Biochemist: The target is ubiquitin-related modifier 1: MSSKAKLEEIPITVDFSGGLEMLFDNQRRHSISLPAKDTEGKPVTIAFLIDYICKKLMKDPRTDLFVLDNHIRPGILVLINDADWELEGEEAYEIQPNDNILFVSTLHGG

The starting design is a 69-residue minibinder: DLEEIADLLQTFIKLYRQVLELVPKYIAFAEAGDPKAEEELNKIIRILEKMKPLAEFIKKRIEEEIEAQ

How does it sit?

Structural biologist: Two helices meet the target. On the first, binder Asp7 and Lys14 form salt bridges with target Arg28 and Asp82, while Thr11 rests on target Leu79. On the second, binder Arg46 and Lys50 engage the target's acidic patch of Asp84 and Glu86, flanked by hydrophobic contacts with target Leu77 and Leu87. All structures and binding effects here come from computation rather than measurement.

Biochemist: If the binder carried p.Leu54Arg/p.Phe57Val, would its predicted binding get stronger?

Structural biologist: No, it would weaken, so the start remains the incumbent. Binder Arg54 keeps target Leu77 and hydrogen-bonds to the Gly75 backbone, but loses Thr106. Binder Val57 reaches only target Thr106, where phenylalanine also covered Leu107 and His108. Charge beside a hydrophobic surface may be costly, though either change could be responsible.

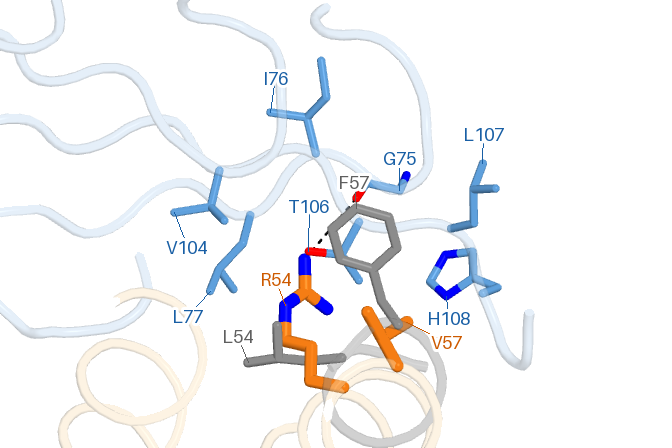
Binder p.Leu54Arg/p.Phe57Val near target Gly75, Leu77 and Thr106, with old side chains gray, new ones orange and target residues blue. Dashes in these pictures mark polar contacts in a single prediction; some don't hold up in repeat predictions, and the text doesn't count them.

Biochemist: Is predicted binding preserved, improved or reduced following p.Lys60Leu?

Structural biologist: Preserved, and the incumbent stays. Binder Lys60 only grazes target His108 and leucine makes no lasting contact, so little seems at stake.

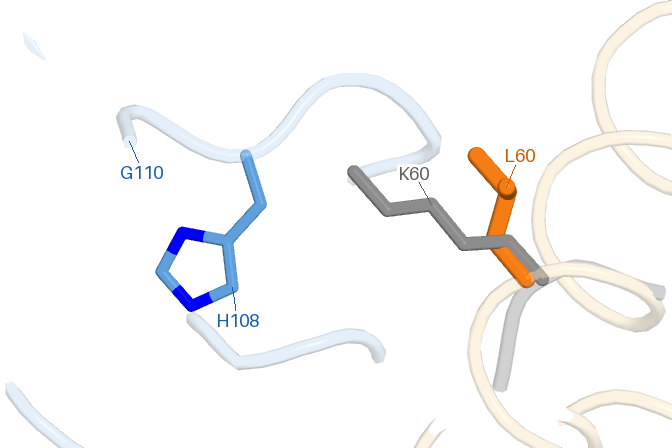
Binder p.Lys60Leu near target His108 and Gly110.

Biochemist: Might p.Leu54Met make this a weaker binder?

Structural biologist: Yes, weaker in the prediction, so it is dropped. Binder Met54 touches target Leu77 and Thr106 just as leucine does, leaving the loss unexplained by contacts. Perhaps leucine's branched, less flexible shape fits better.

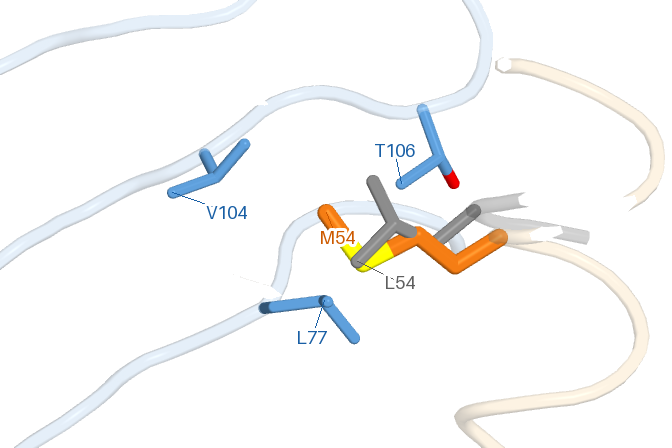
Binder p.Leu54Met beside target Leu77, Val104 and Thr106.

Biochemist: Is p.Lys14Gly/p.Leu15Gly deleterious to binding?

Structural biologist: Yes, severely so in the model, and it is discarded. Binder Lys14 had paired with target Asp82 and leaned on Leu79, while binder Leu15 brushed target Leu77, Leu79 and Asp84. Now the binder cannot be placed reliably. Adjacent glycines remove both side chains and probably destabilize the helix.

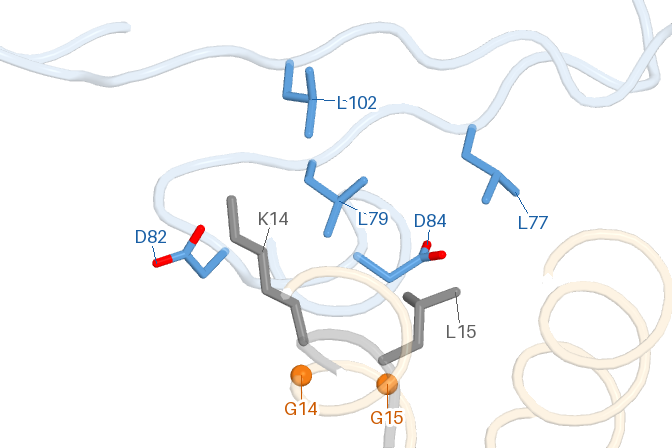
Binder p.Lys14Gly/p.Leu15Gly facing target Leu77, Leu79, Asp82 and Asp84.

Biochemist: Is predicted binding better after p.Ile47Leu/p.Pro53Ala, or not?

Structural biologist: Better, yes, and this candidate becomes the incumbent. Binder residue 47 trades target Leu87 for Asp84, and Ala53 lightly touches target Thr106, where proline had no stable contact. Replacing a proline may also steady the second helix, but the two contributions cannot be separated.

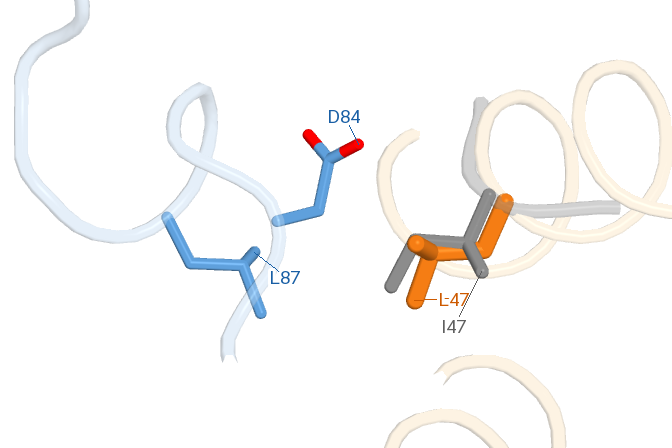
Binder p.Ile47Leu beside target Asp84 and Leu87.

Biochemist: Does the binder bind better with p.Lys43Leu?

Structural biologist: Yes, better as modelled, so this is carried forward. Binder Lys43 lay against target Leu87; leucine keeps that contact and adds Glu86. A nonpolar side chain plausibly covers the target's leucine more comfortably. Farther away, binder Lys60 gains a hydrogen bond to target His108.

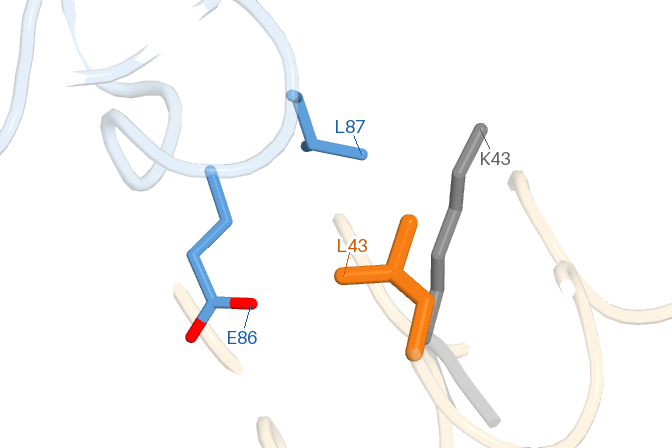
Binder p.Lys43Leu beside target Glu86 and Leu87.

Biochemist: Would p.Thr11Val strengthen binding?

Structural biologist: No, predicted binding would stay about the same, and the incumbent holds. The similarly shaped side chains both rest on target Leu79, suggesting the hydroxyl is dispensable. Binder Lys60 loses its hydrogen bond without evident cost.

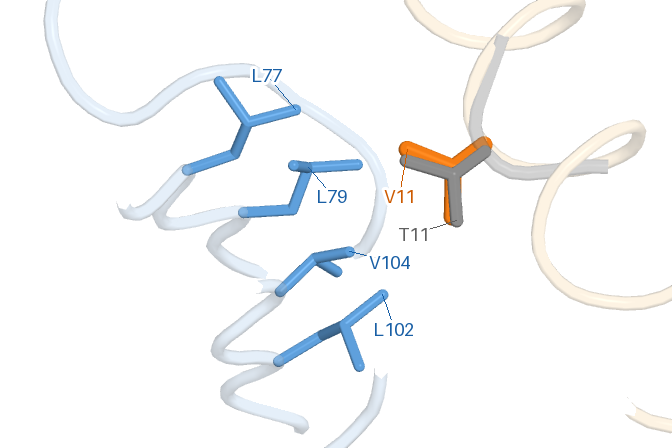
Binder p.Thr11Val facing target Leu77, Leu79, Leu102 and Val104.

Biochemist: And following p.Phe57Leu, is binding preserved, improved or reduced?

Structural biologist: Improved, by prediction, giving a new incumbent. Binder Phe57 pressed against target Gly18, Thr106 and Leu107, whereas leucine only skims Gly18, Val104 and Ser105. Binder Leu54 also lets go of target Thr106, and binder Lys60 of His108. Those losses don't explain a gain; possibly the smaller side chain lets the helix settle more easily.

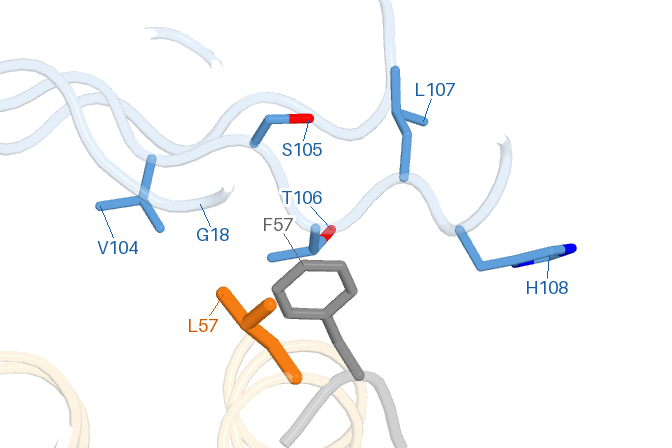
Binder p.Phe57Leu near target Gly18, Val104, Ser105 and Thr106.

Biochemist: I wonder whether p.Asp7Phe/p.Glu56Ala makes it a weaker binder.

Structural biologist: Not weaker, just equivalent in the model, and it is not kept. Binder Asp7 has no persistent partner in this incumbent, and phenylalanine reaches target Leu102 with no net benefit. Binder position 56 makes no steady contact either way.

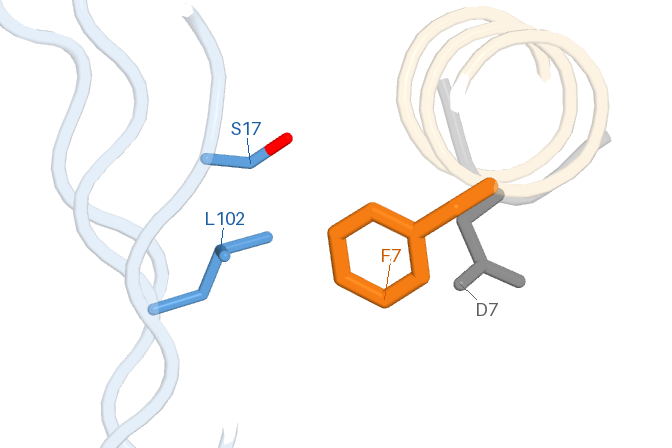
Binder p.Asp7Phe near target Ser17 and Leu102.

Biochemist: Is p.Arg46Lys/p.Leu47His deleterious?

Structural biologist: Yes, it is predicted to be, so the incumbent stands. Binder Lys46 still touches target Glu86 but lacks arginine's salt bridge. Binder His47 keeps target Asp84 and adds Leu87, while binder Leu22 loses target Leu87 and binder Leu43 loses Glu86. The missing bridge or the more polar ring could be to blame.

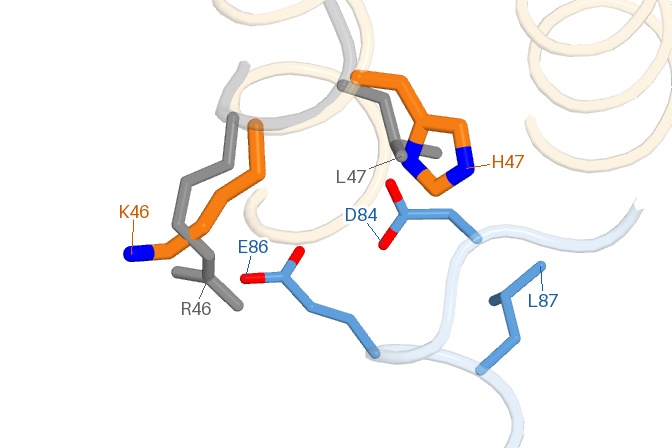
Binder p.Arg46Lys/p.Leu47His beside target Asp84, Glu86 and Leu87.

Biochemist: Is binding better after p.Lys50Ala/p.Leu54Phe, or not?

Structural biologist: Not better; it is predicted to be far worse, and is rejected. Binder Ala50 keeps target Leu77 but forfeits the salt bridges to Asp84 and Glu86. Binder Phe54 spreads beyond target Leu77 to Leu79, Leu102 and Val104, and the binder shifts position. The wider hydrophobic contact may not repay the lost charge pairing, or the ring may itself displace the helix.

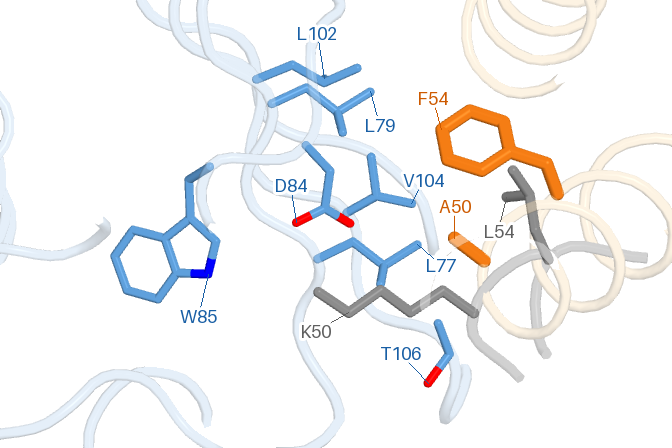
Binder p.Lys50Ala/p.Leu54Phe facing target Leu77, Leu79, Asp84 and Val104.

Biochemist: Does it bind the target better with p.Leu8Thr/p.Lys14Tyr?

Structural biologist: No, about the same as computed, so neither is adopted. Binder position 8 loses its faint touch on target Ser17 and Val104. Binder Tyr14 stays against target Asp82, exchanging the salt bridge for a hydrogen bond, so a positive charge seems unnecessary there.

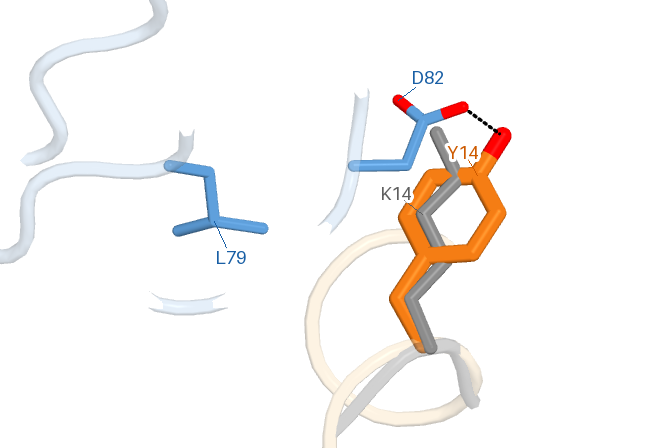
Binder p.Lys14Tyr beside target Leu79 and Asp82.

Biochemist: If it carried p.Ala68Ser, would binding get stronger?

Structural biologist: No, it is expected to stay about the same, and the incumbent remains. Near the binder's C-terminus, neither side chain engages the target.

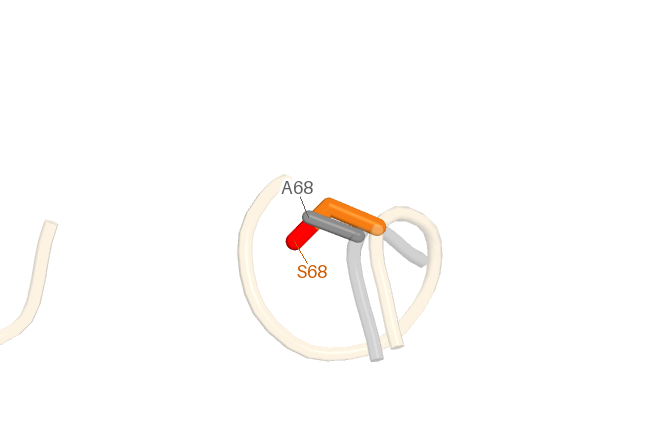
Binder p.Ala68Ser, with no target residue close enough to draw.

Biochemist: Is binding preserved, improved or reduced following p.Arg17Gln/p.Glu21Asp?

Structural biologist: Improved in the prediction, and this candidate takes over. Neither binder position holds a target contact before or after, and binder Lys14 even loses its salt bridge to target Asp82. The contacts offer no explanation; an indirect effect on the first helix is conceivable.

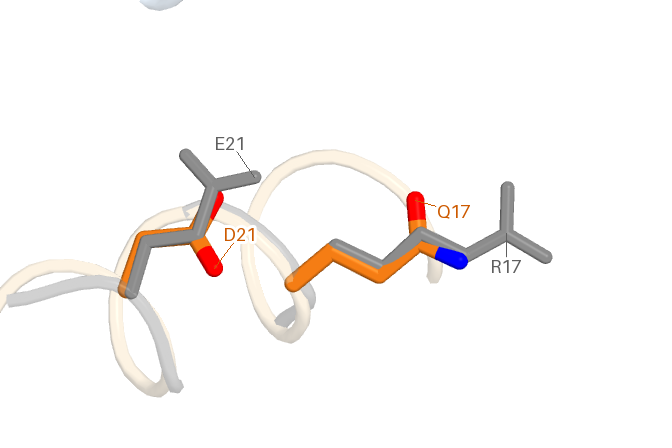
Binder p.Arg17Gln/p.Glu21Asp, with no target residue close enough to draw.

Biochemist: Could you tell me whether p.Leu54His weakens binding?

Structural biologist: Yes, predicted binding is much weaker, so leucine stays. Binder His54 retains target Leu77 and adds Val104, while binder Glu4 loses contact with target Arg28. A polar ring probably suits this hydrophobic strand surface poorly. With arginine, methionine and phenylalanine also appearing in poorer candidates, both shape and polarity seem to matter.

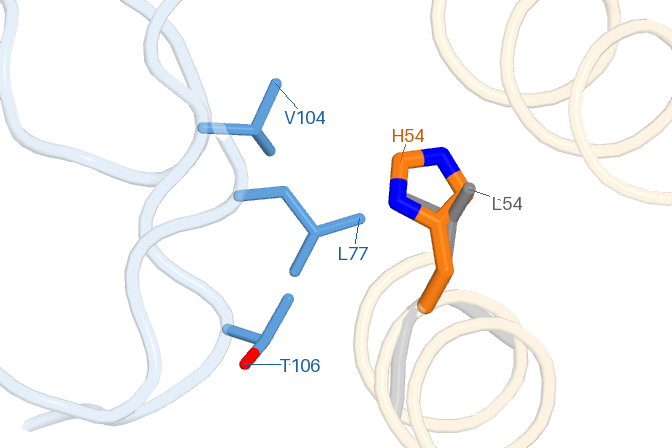
Binder p.Leu54His beside target Leu77, Val104 and Thr106.

Biochemist: Is p.Leu47Phe deleterious to binding?

Structural biologist: No, it is neutral as modelled, and is not adopted. Binder Phe47 keeps target Asp84 and gains Leu87, but binder Leu22 loses that same leucine, so one contact may simply replace another.

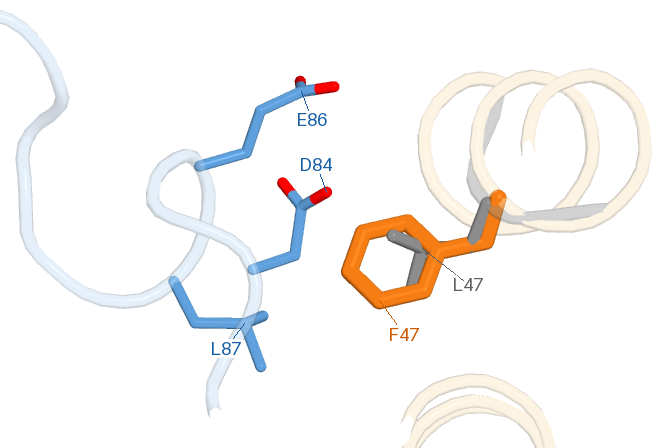
Binder p.Leu47Phe beside target Asp84, Glu86 and Leu87.

Biochemist: Which design comes out best overall?

Structural biologist: The one carrying p.Arg17Gln/p.Glu21Asp/p.Lys43Leu/p.Ile47Leu/p.Pro53Ala/p.Phe57Leu: DLEEIADLLQTFIKLYQQVLDLVPKYIAFAEAGDPKAEEELNLIIRLLEKMKALAELIKKRIEEEIEAQ

Its predicted binding is far better than the start's, and its interface is modelled with confidence.

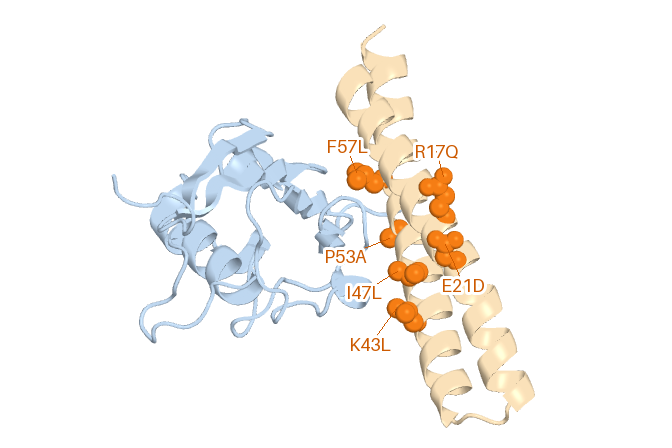
The whole final complex, with the target pale blue, the binder pale orange and side chains that differ from the start as orange spheres.

Biochemist: So what does this target want from a binder?

Structural biologist: The predictions favor positive charge at its acidic patch, with binder Arg46 bridging to target Glu86 and binder Lys50 to Asp84 and Glu86, although neither was changed alone. Around these they favor moderately sized hydrophobic side chains: leucine at binder position 54 against target Leu77, at 43 beside target Glu86, and at 57 by target Gly18. Binder position 47 accepts leucine or phenylalanine, and the best design has alanine in place of proline at 53.

On the first helix, threonine or valine at binder position 11 covers target Leu79, and lysine or tyrosine at 14 meets target Asp82. Binder Gln18 hydrogen-bonds to the target backbone at Asp82 and Asp84, while binder Glu4 and Asp7 engage target Arg28.

The predictions argue against replacing binder Leu54, especially with a polar ring, against candidates that give up the salt bridges to the acidic patch, and against consecutive glycines in an interface helix. Extra contacts alone do not ensure better predicted binding.